# Shaping a nanobody against a DUF1311 protein

The target is a DUF1311 domain-containing protein from Enterobacterales, and the sequence used here may be just one domain of it. The binding site combines helical surfaces with neighbouring loops, and presents a mix of hydrophobic, polar and charged side chains. Every structure and binding effect described here is a computed prediction, and nothing has been measured.

Target sequence: MNHTKIVPSLFVFIPFVLHASNPCSDIKLSAQVFLCSKVTFEHSDSELNNTYKNLLSTVRKEYSTQPDLAVEYIEKIKSSQRAWLNFRDANCAVYSFQIDEKSQAYDTAMYSCKNDMTRERIEGLKDILAQ

The binder is a nanobody (VHH) of 119 residues, which starts as: QVKLQESGGGLVQPGGSLRLSCASSVPVSRLFFVGWYRQAPGKQRELVAGIIRGSIINYADSVKGRFTISRDDAKNTVFLQMNSLTTEDTAVYYCNAWGLVGNDIESYWGQGTQVTVSS

In silico complex, binder last:
């Protein structure tokens, strides 16, 4: 009588839904001001990238019967965006110049400046979309 | 030093409105964060609404759709418009700001203004 019961290992997947707390919902420490500024900029930067992708996609669609013109227009949009990103970084370094670069306050100022400029650029790209 | 002065509190009936003002001694456009907090009797202070630099507005779930935070840079003032007030909104309301001091970010508080919602 040899009954070897093979018991299969049951992997129970417990889905962990990680709800990131809103770092802007309770500001009691300077580190939370920093984190709120960082997350706010990261959100705007993501929205900028999505708006930019939508713009390129719209140009491809609207110029589908004029592909050479679509290529030229897209290359000008790409060139404009690269120049703007370089300007954003340089401009915010001027804005934050008088703050110690090693301090948390410097990073907070950089994120705040970049967020302001990024919000403005999103509207600029949307204006192109509305053409 | 940043000085903050609240005004506009008072007694109001349920369903009424109030507008709170927070006057700043420095340009509000230079502050990284400006928020309205409230503390009801026996409760912890809670963030009601906030402006992060770059125009992000944050609202507590209990006040969404009823309260509006806004900023007037020409007046160096942050406002809290409070509509459809209930007795649960009774609290001391505080203005809070975070600003640059040398290489640090520091917190500043107003003295508070009482809001009482009672029939």
């Amino acid at each position: 009588m040899n009954h070897t019961k093979i018991v299969p290992s049951l992997f129970v997947f417990i889905p962990f839904v990680l709800h990131a707390s809103n770092p802007c919902s309770d500001i009691k420490l300077s580190a939370q001001v920093f984190l709120c500024s960082k997350v706010t900029f990261e959100h705007s930067d993501s929205e900028l990238n999505n708006t930019y992708k939508n713009l390129l996609s719209t140009v491809r669609k609207e110029y589908s019967t004029q592909p050479d013109l679509a290529v030229e227009y897209i290359e000008k949009i790409k060139s404009s965006q690269r120049a703007w990103l370089n300007f954003r970084d340089a401009n915010c370094a001027v804005y934050s110049f008088q703050i110690d670069e090693k301090s948390q306050a410097y990073d907070t100022a950089m994120y705040s400046c970049k967020n302001d400029m990024t919000r403005e650029r999103i509207e600029g790209l949307k204006d192109i979309l509305a053409q | 030093q940043v000085k903050l002065q609240e005004s506009g509190g008072g007694l109001v009936q349920p369903g009424g409105s109030l507008r709170l003002s927070c006057a700043s001694s420095v340009p509000v456009s230079r502050l990284f964060f400006v928020g309205w907090y409230r503390q009801a009797p026996g409760k912890q202070r809670e963030l009601v609404a906030g402006i992060i630099r770059g125009s992000i507005i944050n609202y507590a779930d209990s006040v969404k759709g009823r309260f509006t935070i806004s900023r007037d840079d020409a007046k160096n003032t942050v406002f809290l418009q409070m509509n459809s007030l209930t007795t649960e909104d009774t609290a001391v309301y505080y203005c809070n700001a975070w600003g640059l001091v040398g290489n640090d970010i520091e917190s500043y508080w107003g003295q508070g203004t009482q809001v009482t919602v009672s029939s």

Residues are numbered sequentially along each chain, so the nanobody does not follow an antibody numbering scheme. Its three binding loops, CDR1, CDR2 and CDR3, all reach the target, as does part of its framework. Each candidate makes one mutation in the current lead, the best design so far, and is compared with it.

## CDR2 and the helix around target Cys36

The first candidate, Ile57→Val, is predicted to improve binding. Isoleucine at this CDR2 position has no steady contact with the target, whereas valine, one carbon smaller, rests against target Cys24. Nearby, binder Ile56 loses its contact with target Thr40, and binder Asn58 loses a hydrogen bond to the Cys24 backbone. The smaller side chain may let this stretch settle in a way that outweighs those losses. The Val57 design becomes the current lead.

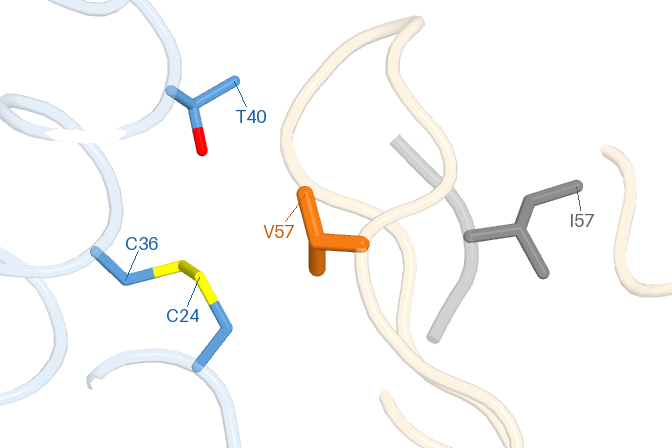
Ile57→Val, with the old side chain in gray, the new one in orange, and target Cys24, Cys36 and Thr40 in blue. In every panel, a dashed line is a polar contact in that particular model; the text goes by what most predictions agree on, which may be fewer bonds.

Ile52→Thr scores about level with the current lead. The isoleucine lies against Cys36, Ser37 and Thr40 on a target helix, while the smaller, more polar threonine meets target Cys24 instead. Elsewhere, binder Phe32 picks up target Val33, and binder Tyr37 and Trp98 gain hydrogen bonds to target Asp26 and the Ile27 backbone, respectively. In exchange, binder Ser55 loses its hydrogen bond to target Asn115, and Val57 leaves Cys24. These changes seem to cancel, and the mutation is not kept.

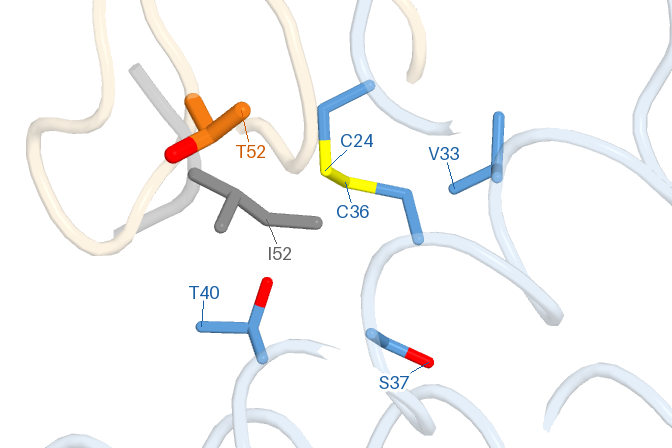
Ile52→Thr beside target Cys24, Val33, Cys36, Ser37 and Thr40.

## CDR3 and the loop around target Ile27

Trp98→Leu brings a large predicted loss. The tryptophan, in CDR3, spreads across target Ile27, Lys28, Leu29, Ser30 and Val33, where a loop runs into a helix. With leucine, the nanobody can no longer be placed on the target with confidence, so there are no new contacts to compare. Leucine is also hydrophobic, which suggests that greasiness alone is not enough here.

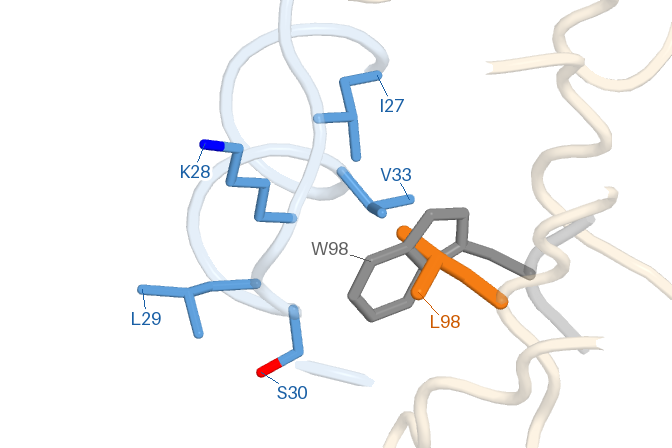
Trp98→Leu with target Ile27, Lys28, Leu29, Ser30 and Val33.

Trp98→Ser scores far below the current lead. The small, polar serine offers little to replace tryptophan's coverage of that loop and helix, and again no reliable binding arrangement emerges. Both results suggest that the broad, flat indole ring anchors the interface. Trp98 stays.

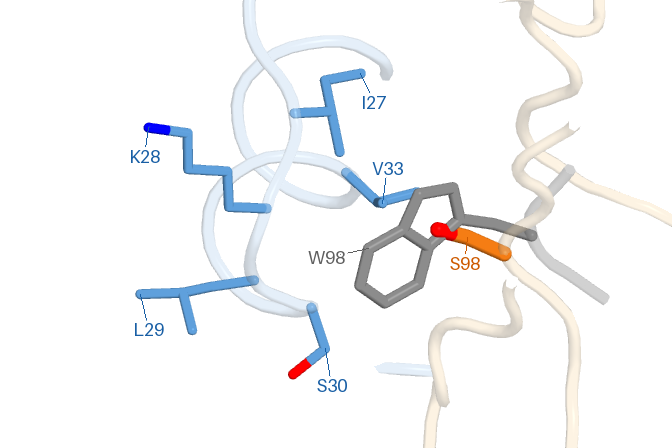
Trp98→Ser shown with the target stretch from Ile27 to Ser30, plus Val33.

## Polar side chains of CDR2

For Asn58→Ile, the predicted effect is negative. In the current lead, asparagine touches target Ser25, and isoleucine reaches both Ser25 and Cys24. Binder Phe32 gains target Val33 and binder Ile56 regains Thr40. However, binder Ile52 trades target Ser37 and Thr40 for Cys24, which Val57 no longer touches. A branched hydrophobic residue here may disturb how its neighbours sit on the helix, so Asn58 remains.

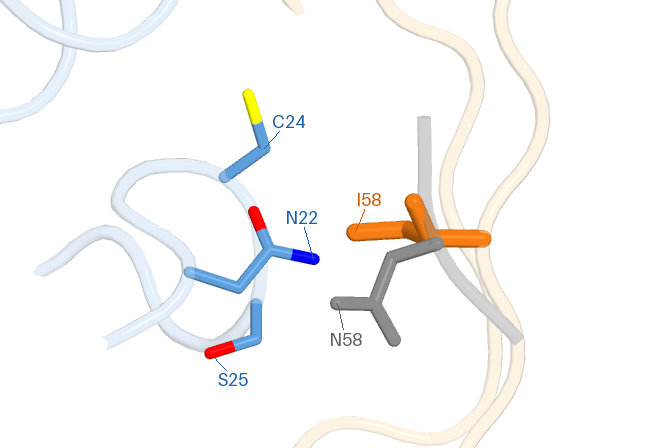
Asn58→Ile next to target Asn22, Cys24 and Ser25.

Arg53→Val is predicted to weaken binding. Arginine forms a salt bridge with target Asp116 and a hydrogen bond to Tyr95, while lying against Ser112 and Asp116. Valine still touches those last two residues but can make neither polar interaction. The likely lesson is that arginine's long reach and positive charge add something that simple contact cannot. The current lead keeps Arg53.

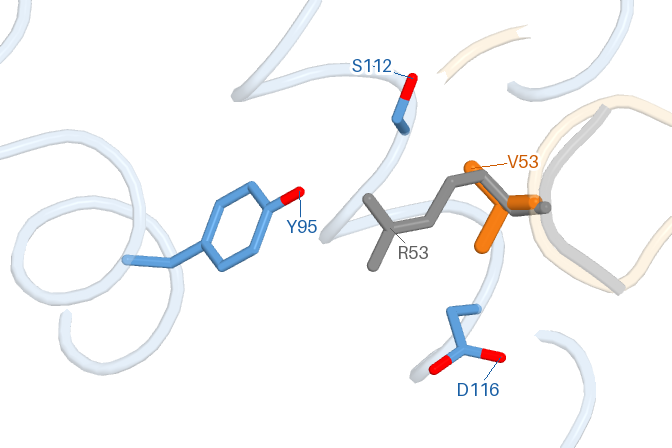
Arg53→Val among target Tyr95, Ser112 and Asp116.

## CDR1 at target Ile27, CDR3 at target Asp100

Phe33→Leu gives a predicted loss. The CDR1 phenylalanine sits against target Ile27, and leucine keeps that contact while adding Val33. Binder Arg30 also reaches target Tyr95, and the backbone of binder Gly54 gains a hydrogen bond to Asp116. These added contacts do not explain the result, though a flat ring may fit this hydrophobic patch more closely than a branched chain does. Phe33 is retained.

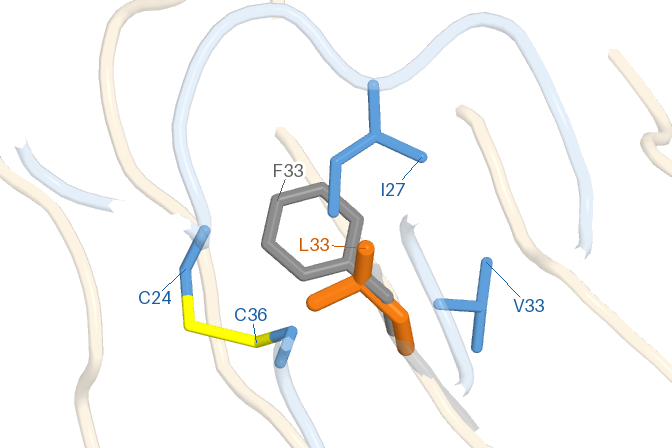
Phe33→Leu facing target Cys24, Ile27, Val33 and Cys36.

In CDR3, Asn103→Gly is predicted to impair binding. Asparagine rests on target Asp100 and forms a hydrogen bond to its backbone. Glycine, with no side chain, loses both interactions and only grazes target Ala105. The missing amide is a plausible cause, since it is well suited to pairing with an exposed loop backbone. The mutation is dropped.

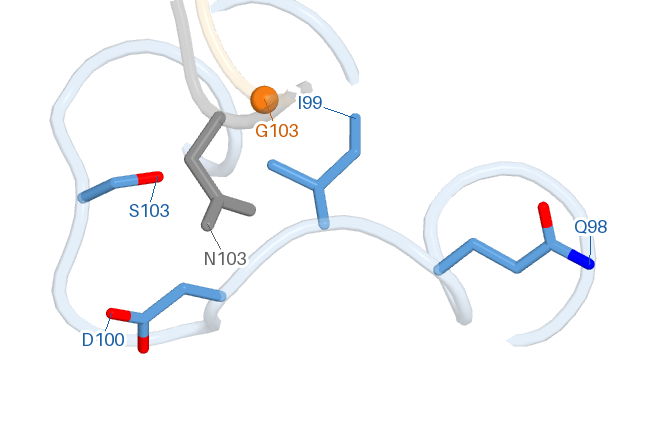
Asn103→Gly by target Gln98, Ile99, Asp100 and Ser103.

## CDR2 across the target helices

Gly54→Phe leaves predicted binding essentially unchanged. In the current lead, glycine only brushes target Asp116, and the much larger phenylalanine does no more. Binder Arg53 gains packing against target Tyr95 and binder Asn58 against Cys24, while binder Ile52 loses Thr40. There appears to be room for bulk at position 54, but a nonpolar ring has little to offer an aspartate. The current lead is unchanged.

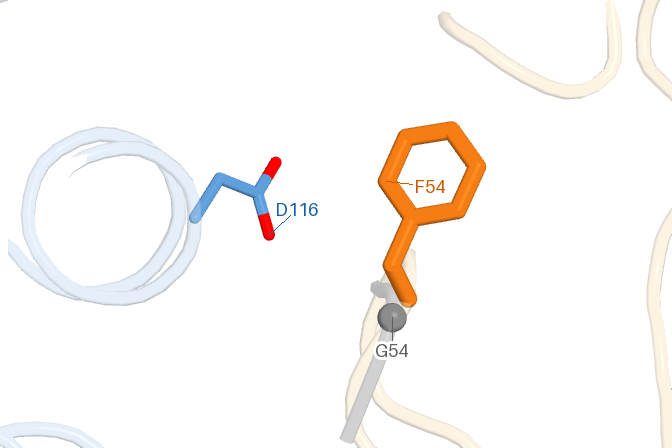
Gly54→Phe near target Asp116.

Ile52→Leu scores above the current lead. Leucine meets the same target residues as isoleucine, namely Cys36, Ser37 and Thr40, and the only addition is a contact between binder Asn58 and target Cys24. The two side chains are the same size, but leucine branches farther from the backbone, which may give a more comfortable fit against the helix. Leu52 is carried forward alongside Val57.

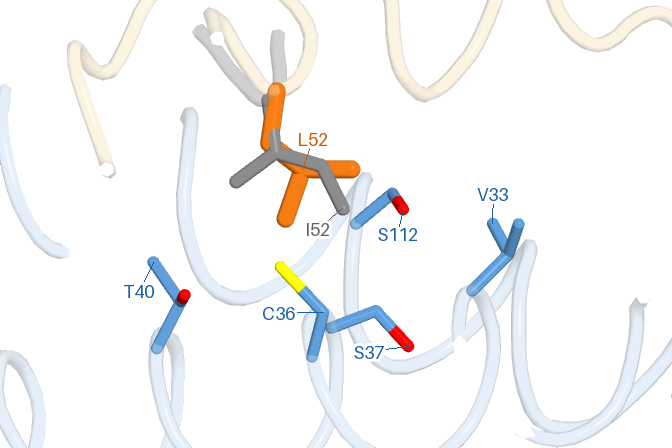
Ile52→Leu with target Val33, Cys36, Ser37, Thr40 and Ser112.

## CDR1 and the patch at target Ile27 and Val33

The predicted effect of Phe33→Met is strongly negative. In the current lead, the phenylalanine touches both target Ile27 and Val33, and methionine holds only Ile27. Binder Asn58 also loses target Cys24, although Arg53 gains packing against Tyr95. As with leucine, a nonaromatic chain seems a poor substitute for the rigid ring, and methionine's flexibility may add to the cost. It is not adopted.

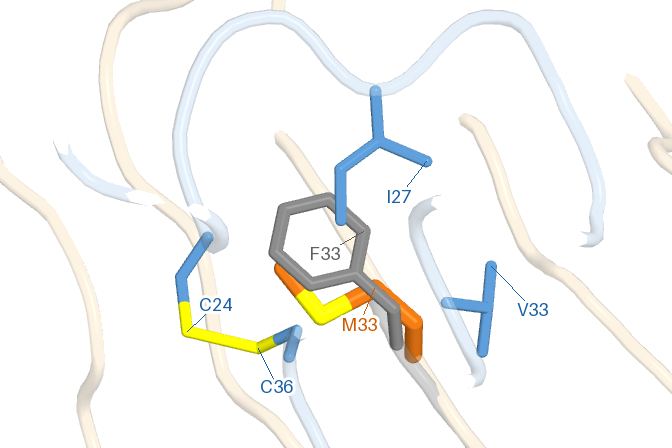
Phe33→Met alongside target Cys24, Ile27, Val33 and Cys36.

Phe33→Tyr is predicted to weaken binding. Tyrosine keeps target Ile27 but loses Val33, and binder Asn58 gives up both its hydrogen bond to target Asn22 and its contact with Cys24. The ring is preserved, so the added hydroxyl is presumably too bulky or too polar for this spot. Taken with leucine and methionine, this points to a preference for a plain, nonpolar aromatic ring. Phe33 stays.

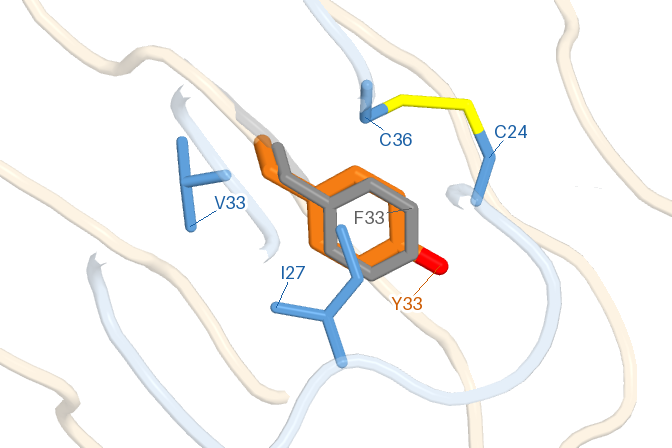
Phe33→Tyr shown with target Cys24, Ile27, Val33 and Cys36.

## Around target Asp100 and Asp116

Asn103→Trp scores below the current lead. Tryptophan still lies against target Asp100 but lacks asparagine's hydrogen bond to the backbone there, and binder Arg53 gains packing against target Tyr95. Tiny glycine and bulky tryptophan both lose the same bond, which suggests that it matters more than side-chain size. Asn103 remains in place.

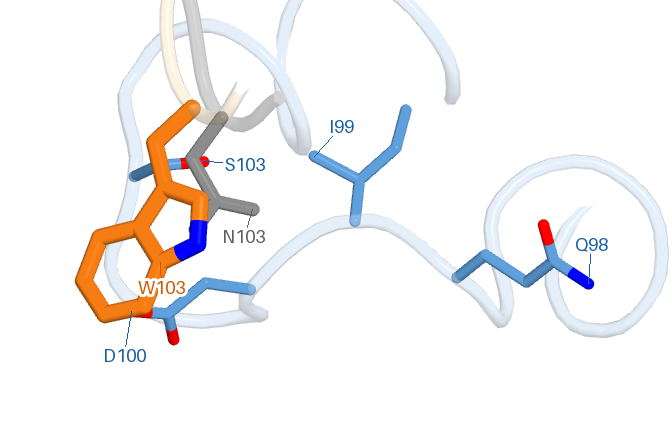
Asn103→Trp beside target Gln98, Ile99, Asp100 and Ser103.

Gly54→Lys yields a predicted gain. Where glycine hardly reaches target Asp116, lysine settles against it, and the neighbouring Arg53 adds packing against target Tyr95. That Tyr95 contact also appears with phenylalanine at position 54, without a net benefit, so lysine itself is the likelier cause. Its flexible chain and positive charge may suit the acidic aspartate, although no salt bridge is modelled for it. Lys54 joins Leu52 and Val57 in the current lead.

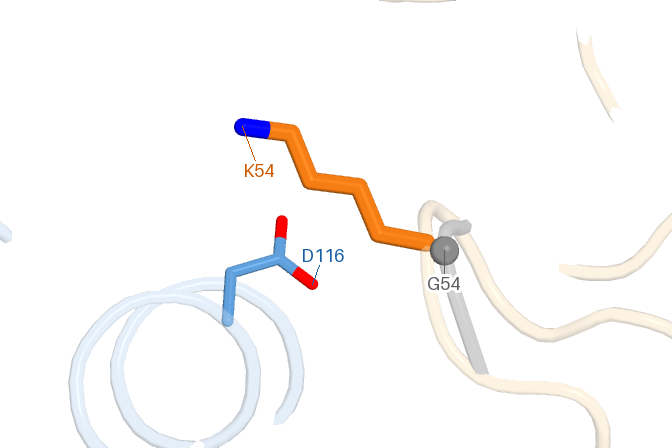
Gly54→Lys next to target Asp116.

## The helix from target Ala105 to Ser112

With Phe32→Tyr, the predicted effect is neutral. Both rings at this CDR1 position lie against target Ala109 and Ser112. Tyrosine adds a hydrogen bond to target Tyr95, while binder Arg53 loses its packing against that same residue. One interaction may simply offset the other, and the current lead keeps Phe32.

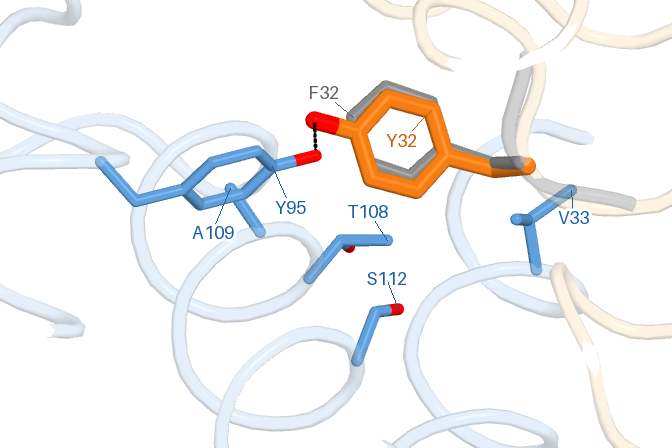
Phe32→Tyr among target Val33, Tyr95, Thr108, Ala109 and Ser112.

Asp104→Ala makes no appreciable difference to predicted binding. Aspartate and alanine alike only skim target Ala105, so the negative charge at this CDR3 position appears to contribute little either way. The mutation is not carried forward.

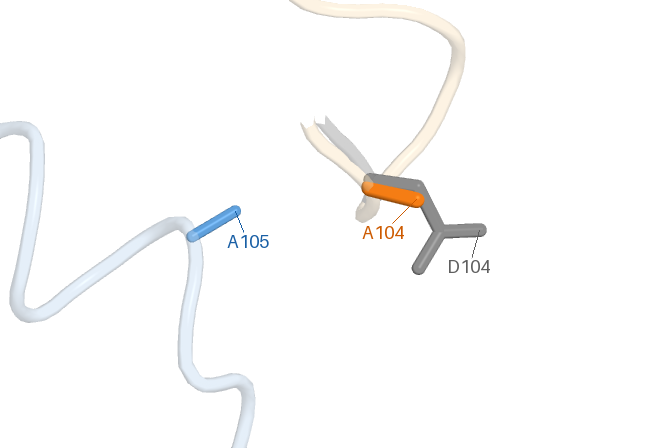
Asp104→Ala near target Ala105.

## The whole interface

The best design overall is Ile52→Leu/Gly54→Lys/Ile57→Val. It scores far above the starting nanobody, and its interface is predicted with confidence. All three mutations lie in CDR2, and each brings a predicted gain at the step where it is introduced. In this complex, Val57 touches target Cys24, Cys36 and Thr40, and its backbone forms a hydrogen bond to target Asn22.

Final sequence: QVKLQESGGGLVQPGGSLRLSCASSVPVSRLFFVGWYRQAPGKQRELVAGILRKSIVNYADSVKGRFTISRDDAKNTVFLQMNSLTTEDTAVYYCNAWGLVGNDIESYWGQGTQVTVSS

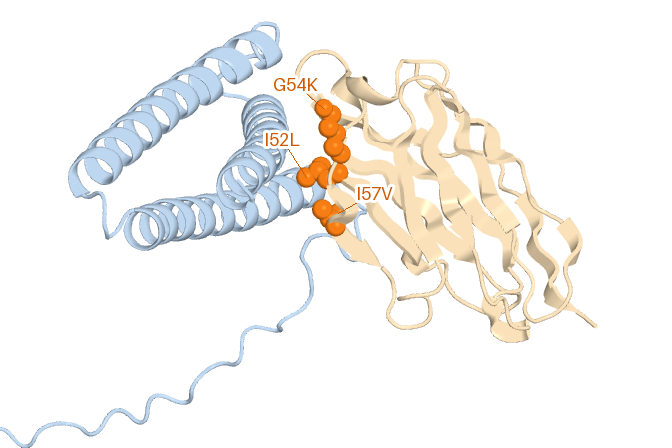
The whole final complex, with the target in pale blue, the binder in pale orange, and the side chains that differ from the start as orange spheres.

## What this target wants from a binder

The predictions favor aromatic side chains over the surface around target Ile27: tryptophan at binder position 98 and phenylalanine at 33. They argue against shrinking Trp98 to leucine or serine, and against replacing Phe33 with leucine, methionine or even tyrosine.

They also favor specific polar partners around that patch. Binder Arg53 pairs with target Asp116 and Tyr95, binder Asn103 with the Asp100 backbone, and binder Asn58 with the loop around Asn22. The hydrophobic replacements tried at these positions, and glycine at 103, are all predicted to weaken binding, sometimes despite new contacts.

In the rest of CDR2, the predictions favor leucine at 52 and valine at 57 against the helix carrying target Cys36 and Thr40, with lysine at 54 beside Asp116. Position 32 accepts phenylalanine or tyrosine, and position 104 aspartate or alanine. Across this site, the modelled preference is for side chains that match the local shape and charge, and extra bulk or extra contacts alone are a poor guide.